Designing a minibinder for a Vibrio AMP-binding protein

This site on an AMP-binding protein from Vibrio mixes greasy side chains with charged and polar ones. The chemical problem for a 67-residue binder is to cover the greasy parts while compensating the polar groups for the water they lose. All structures and effects described here come from computation, not from experiment.

Target sequence: MNQPKINSTAGCALPPPNEMILKWAAERPNEVYLKQIINRQFVEFTYAEVADQALKLVSALRGLGIQPGDKVALVSKNCAEWFICDLAMMLGDYVSVPIFPTAGADTIEYCVTHSESKALIGGKLDDPAATQQVIDAMPELIGIALPYDSAPHCQYQFNALI

Starting binder: GEVDIDDLEDFVVAPEPDHLTVALSDSFKILNIYKEDGVWKILFKDEDGREYLIHYTLKEQKLYELN

Structure prediction before any mutation:
């Protein structure tokens, strides 16, 4: 295949986690790595900030009893925290189980049950109702909300864990 | 012409040394991402077929609607 600039992760395969993120955080700590628009303003994350948040999330998940090889479901539209969560899964040897943000409750519950996911991270969603239903129905499932008003109500908040 | 880039919902960019990862709302389709004279260019279209171009550098991000 001619390799065009393969630089999009929108709406299909998961973004390739950058296995060099720890190296770049050491070498380019203050350079912007993630940038997104929140409330009509750009919000930026440096390499150092992303690596720090990802490593803190790894430790927080371990403190919640989630072990290497355990599955963590992720239900969210694109956002910077989605990338940080995906990186944390790689760094902590957790298994990411991404679920389409438009999935209905039956699909989400099936994915979580079939994968035996220990946690569900609920993020930026147009309608959190389906995800909320699954969280409420599964008290053993650890729920973590990304920092968006549109996120489902969960026991844990991403911003408190990092 | 230039339009307000702040109107893009769900826009996330991850500039890496050798490539650019871009996420846009599912209502857009990314057509191409390339680098020209030190500026990343992101060409995409909406559901009506209107085409847009983002000029991205670390210092400046501009959005243009194309004819």
């Amino acid at each position: 295949m001619n390799q065009p600039k393969i630089n999009s992760t929108a709406g299909c395969a998961l973004p390739p986690p950058n296995e060099m993120i720890l190296k770049w955080a050491a070498e380019r700590p203050n350079e912007v790595y993630l940038k997104q628009i929140i409330n009509r303003q750009f919000v930026e994350f440096t390499y150092a900030e992303v690596a720090d948040q990802a490593l803190k999330l790894v430790s927080a998940l371990r403190g919640l009893g989630i072990q290497p090889g355990d599955k963590v479901a992720l239900v969210s539209k694109n956002c910077a925290e989605w990338f940080i969560c995906d990186l944390a899964m790689m760094l902590g040897d957790y298994v990411s189980v991404p679920i389409f943000p438009t999935a209905g409750a039956d699909t989400i519950e099936y994915c979580v049950t079939h994968s035996e996911s220990k946690a569900l991270i609920g993020g930026k969603l147009d309608d959190p109702a389906a995800t909320q239903q699954v969280i409420d129905a599964m008290p053993e499932l650890i729920g973590i909300a990304l920092p968006y008003d549109s996120a489902p109500h969960c026991q844990y908040q991403f911003n408190a864990l990092i | 012409g230039e339009v307000d880039i702040d109107d893009l919902e769900d826009f996330v960019v991850a500039p890496e040394p050798d490539h650019l990862t871009v996420a846009l709302s599912d209502s857009f389709k990314i057509l191409n991402i390339y680098k020209e004279d030190g500026v990343w260019k992101i060409l995409f279209k909406d559901e009506d077929g209107r085409e847009y171009l983002i000029h991205y550098t670390l210092k400046e991000q501009k959005l243009y609607e194309l004819n």

Each round mutates the parent, meaning the best design so far. Mutated positions always belong to the binder.

Round 1. The mutations are P to S at position 17, in a loop, and V to H at position 22, in a strand. The starting binder has no reliable placement on the target, so neither residue has known contacts. Would the pair likely compromise the binder's hold? Result: Yes, the predicted hold is weaker. The placement stays uncertain, the two effects cannot be separated, and the parent stands.

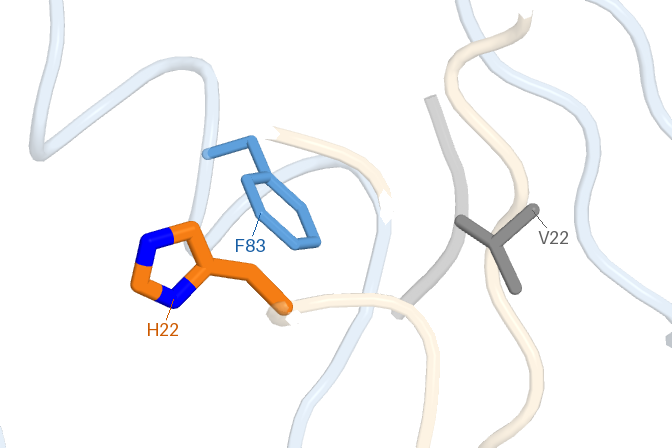
V to H at position 22 near target F83, with the old binder laid onto the new pose, the old side chain in gray, the new in orange and the target in blue. In every panel, a dashed line is a polar contact in that particular model; the text goes by what most predictions agree on, which may be fewer bonds.

Round 2. The mutation is D to P at position 6, a loop residue with no established partner. Does it favour or disfavour binding? Result: It disfavours predicted binding and is dropped. Proline restricts the backbone, but without a trustworthy pose the cause is unknown.

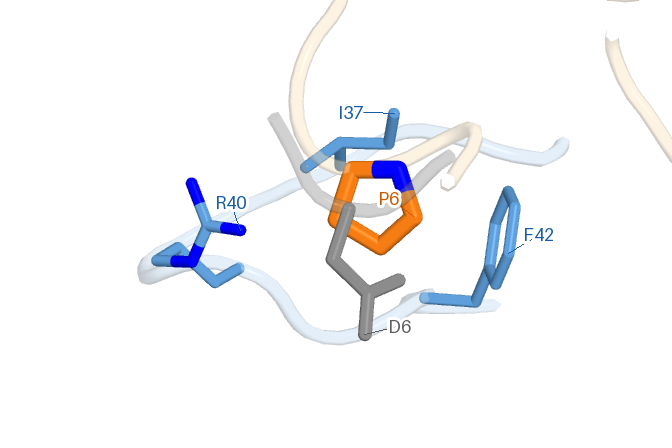
D to P at position 6, with target I37, R40 and F42.

Round 3. The mutation is I to V at position 5, in the same loop and also without known contacts. Is the variant expected to keep, gain or lose binding? Result: It is likely to lose binding, so I5 stays. Valine offers less hydrophobic surface, though there is no dependable interface to confirm that this matters.

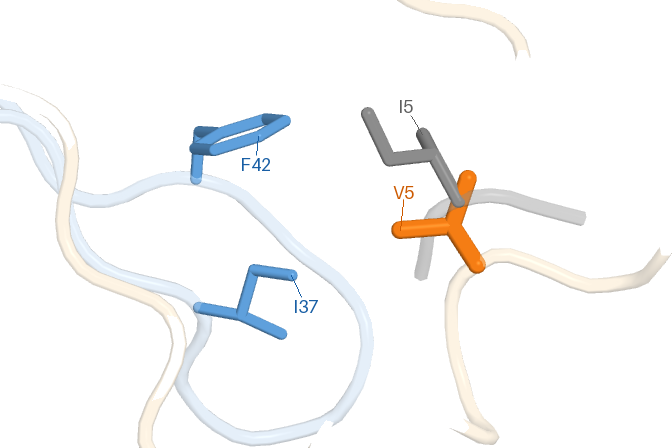
I to V at position 5, with target I37 and F42.

Round 4. The mutation is D to E at position 4, lengthening an acidic loop residue whose partners are undefined. What is the net effect on binding? Result: A predicted net loss. The binder still has no settled position, so contacts offer no explanation. D4 stays.

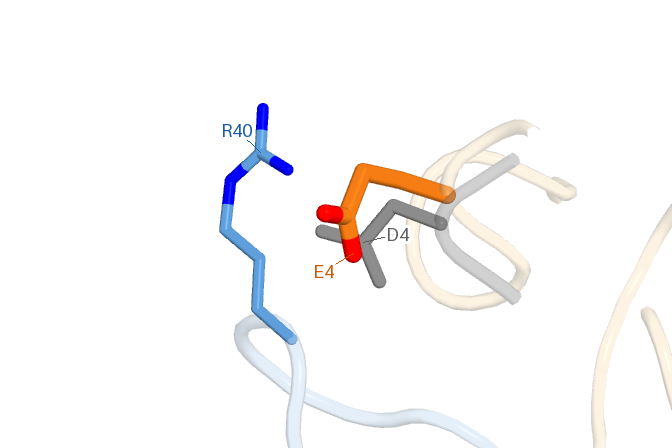
D to E at position 4, with target R40.

Round 5. The mutation is D to F at position 6, where the aspartate has no assigned contacts. Does it weaken binding? Result: No, it greatly strengthens predicted binding, and the variant becomes the parent. A credible pose appears, with F6 against target I37, R40, Q41 and F42. The ring probably anchors the loop by covering nonpolar surface that aspartate suits poorly and proline is too compact to span.

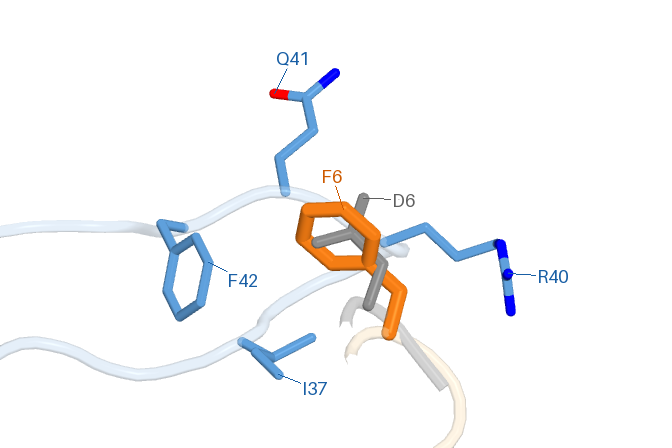
D to F at position 6, with target I37, R40, Q41 and F42.

Round 6. The mutation is K to Q at position 29, a strand residue with no persistent target contact. How would it change engagement with the target? Result: Modelled engagement is essentially unchanged. Q29 finds no lasting partner either, which probably explains why the charge matters little. The parent keeps K29.

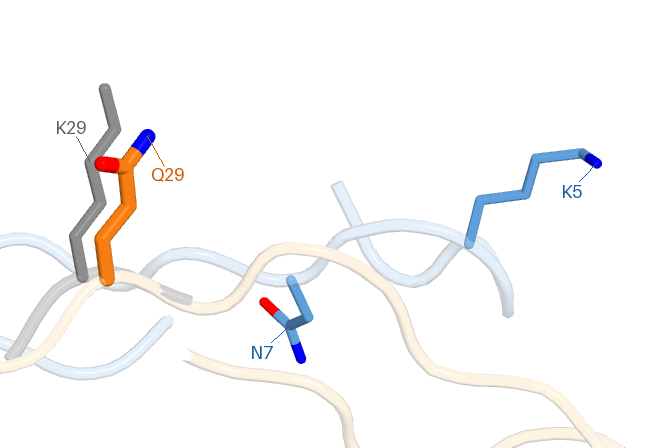
K to Q at position 29, with target K5 and N7.

Round 7. The mutations are H to R at position 19 and L to I at position 20, both in a strand. H19 has no regular partner, and L20 only grazes target S8. Would the pair likely compromise the hold? Result: Unlikely; the hold is predicted to tighten, and both enter the parent. R19 rests against target N18 and I20 brushes target K5 and I6, while binder P15 loses packing with target Y33. Arginine's longer reach may help, but neither mutation can be credited alone.

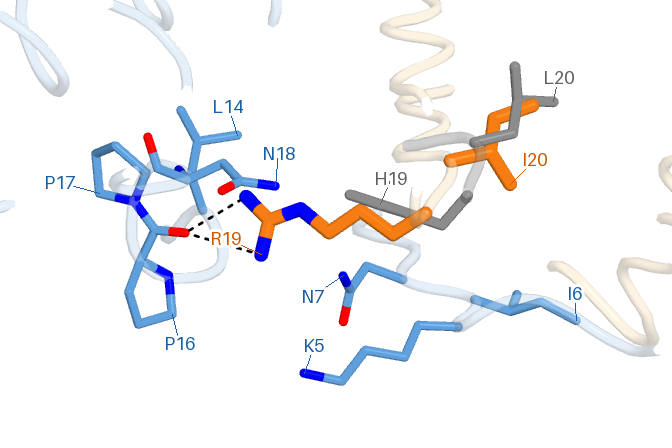
H to R at position 19 and L to I at position 20, with target K5, I6, N7, L14, P16, P17 and N18.

Round 8. The mutation is E to D at position 16. This strand glutamate lies against target W24 and Y33 and hydrogen-bonds to Y33. Does shortening it favour or disfavour binding? Result: It strongly disfavours predicted binding, so E16 stays. D16 only skims target W24 and Y47, and the pose shifts. Binder R19 and T21 gain contacts, but V12 loses target N78 and P17 loses target W24. Aspartate seems too short to combine packing with the hydrogen bond.

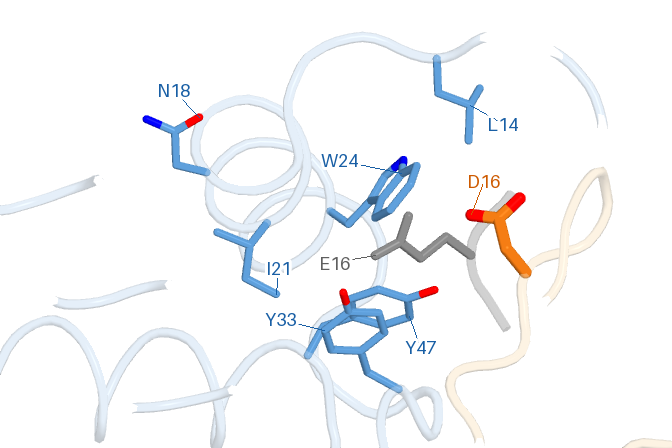
E to D at position 16, with target L14, N18, I21, W24, Y33 and Y47.

Round 9. The mutation is E to L at position 16, replacing the same partner of target W24 and Y33 with a hydrophobic residue. Is the variant expected to keep, gain or lose binding? Result: It is likely to lose binding and is set aside. L16 nestles among target P16, W24, Y33 and Y47, but its side chain cannot hydrogen-bond. Binder I5, V12 and L58 also lose contacts. Taken with aspartate, this suggests that the position benefits from both length and a polar tip.

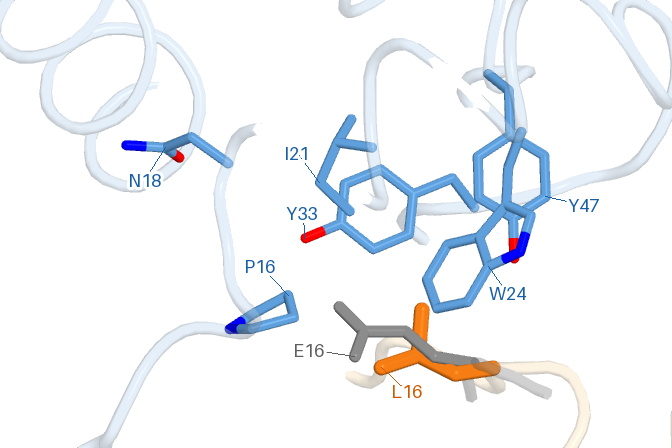
E to L at position 16, with target P16, N18, I21, W24, Y33 and Y47.

Round 10. The mutation is F to Y at position 11, a loop residue lying against target I37 and F42. What is the net effect on binding? Result: No appreciable predicted effect. Y11 keeps I37 but loses F42, and binder L58 loses its backbone hydrogen bond to target K35. The retained ring apparently suffices, and the parent keeps F11.

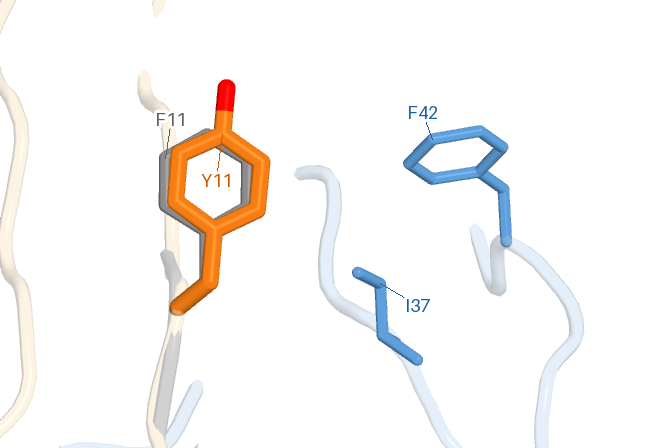
F to Y at position 11, with target I37 and F42.

Round 11. The mutation is V to I at position 13, a strand residue that touches target K35 and pairs with it backbone to backbone. Does it weaken binding? Result: No, predicted binding looks unaffected. I13 keeps both interactions, while gains and losses elsewhere seem to cancel. Either branched residue plausibly supports the strand pairing, and V13 stays.

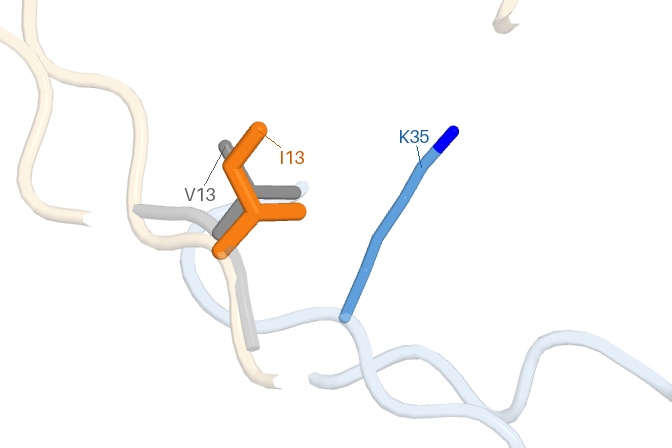
V to I at position 13, with target K35.

Round 12. The mutation is S to A at position 25, a loop residue in faint contact with target A10 and N78. How would it change engagement? Result: Predicted engagement stays about the same. A25 just reaches N78, so the serine hydroxyl probably contributes little. The parent is retained.

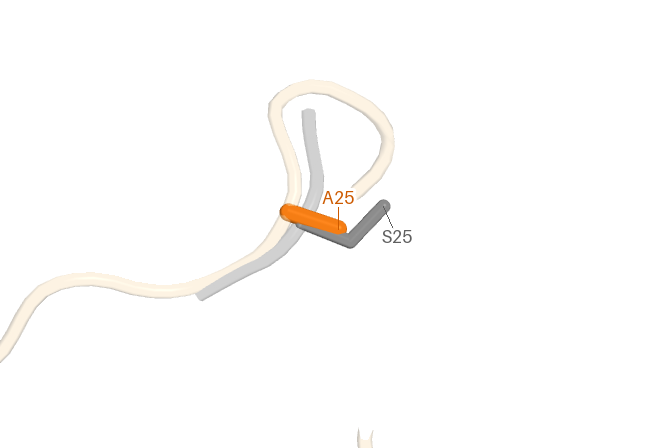
S to A at position 25, with no target residue near enough to draw.

Round 13. The mutation is P to H at position 15, a strand residue only lightly touching target V32, Y33 and Y47. Would it likely compromise the hold? Result: Unlikely; the predicted hold tightens greatly, giving a new parent. H15 pairs backbone to backbone with target Y33, and its side chain also hydrogen-bonds to that residue's backbone. Its own backbone bonds to target Y47. Binder F11 gains backbone pairing with target I37, and E16 exchanges packing on target Y33 for target P16, while V13 and T21 lose some packing. Proline lacks a backbone NH, so replacing it probably lets the strand pair more fully, with the histidine ring perhaps adding to the gain.

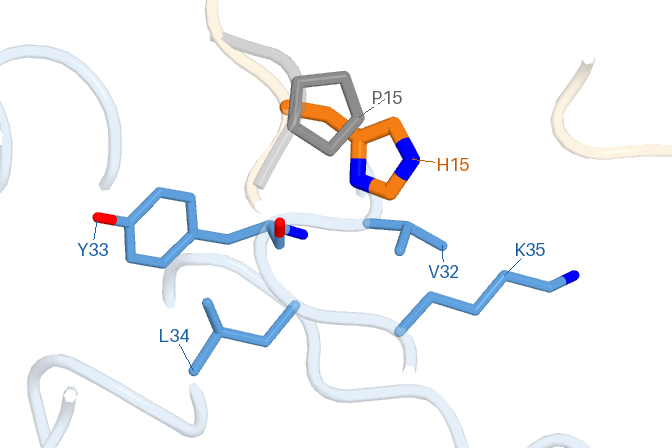
P to H at position 15, with target V32, Y33, L34 and K35.

Round 14. The mutation is F to Y at position 6. F6 covers target I37, R40, Q41 and F42, and its backbone hydrogen-bonds to R40. Does the change favour or disfavour binding? Result: It is predicted to do neither, and F6 stays. Y6 covers the same residues, although the R40 bond goes, as do binder F11's pairing with target I37 and A23's contact with target F83. The aromatic ring appears to be what counts.

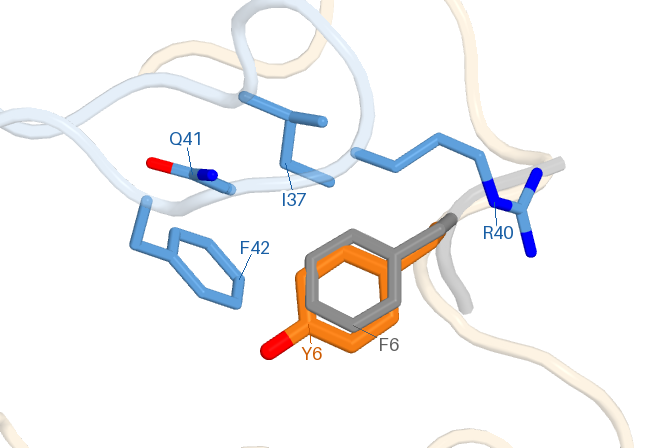
F to Y at position 6, with target I37, R40, Q41 and F42.

Round 15. The mutation is D to N at position 7, a loop residue forming a salt bridge with target R40. Is the variant expected to keep, gain or lose binding? Result: It is likely to keep it. N7 hydrogen-bonds to R40 instead. Binder F6 loses its backbone bond to R40, and R19 gains a bond to the backbone of target L14. A neutral polar partner seems adequate here, but the parent keeps D7.

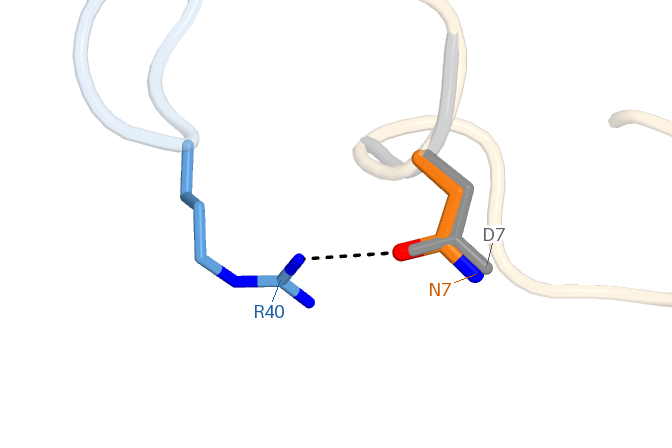
D to N at position 7, with target R40.

Round 16. The mutations are H to K at position 15 and Q to E at position 61, both in strands. H15 hydrogen-bonds with target Y33 and Y47, and Q61 leans on target F42. What is the net effect on binding? Result: A large predicted loss, so both are dropped. K15 keeps the bonds made by its backbone but lacks the side-chain bond to Y33. E61 keeps F42 and adds packing and a salt bridge with target K35. Binder A14 and T21 gain contacts, while D10, E16 and A23 lose some. Losing histidine's bond may matter, but neither mutation is tested alone.

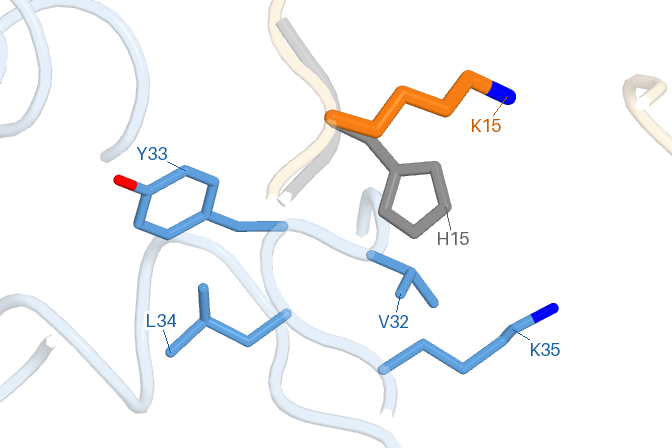
H to K at position 15, with target V32, Y33, L34 and K35.

The best design is the parent from round 13, which carries F6, H15, R19 and I20. It has a confidently modelled interface and is predicted to bind far better than the start.

Final binder: GEVDIFDLEDFVVAHEPDRITVALSDSFKILNIYKEDGVWKILFKDEDGREYLIHYTLKEQKLYELN

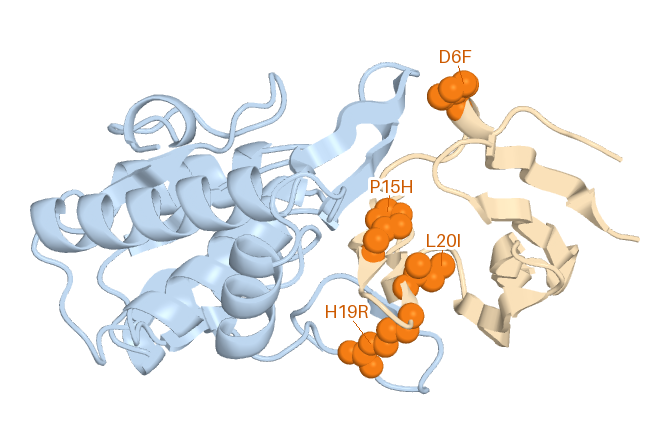
The whole final complex, with the target in pale blue, the binder in pale orange and side chains that differ from the start as orange spheres.

The predictions favour an aromatic ring, F or Y, at binder position 6, covering the target patch around I37 and F42, with binder I5 and F11 alongside. They also favour a binder strand whose positions 11, 13 and 15 pair with the backbones of target I37, K35 and Y33. F or Y suits position 11, V or I suits 13, and histidine is the best residue tried at 15. Glutamate is preferred at 16, beside target W24, although its hydrogen bond to Y33 is absent from the final model.

Around this core, binder V12 and A23 sit against target N78 and F83. Binder D4 and D7 meet target R40, with asparagine also acceptable at 7, and D10 meets target K77 and K124. R19 and I20 are favoured as a pair, though neither holds a steady contact in the final model. Positions 25 and 29 tolerate the changes tried.

The predictions argue against D or P at 6, proline at 15, D or L at 16, and K15 combined with E61. The losses with E4, V5 and the S17 and H22 pair are harder to interpret, because they arise without a reliable pose.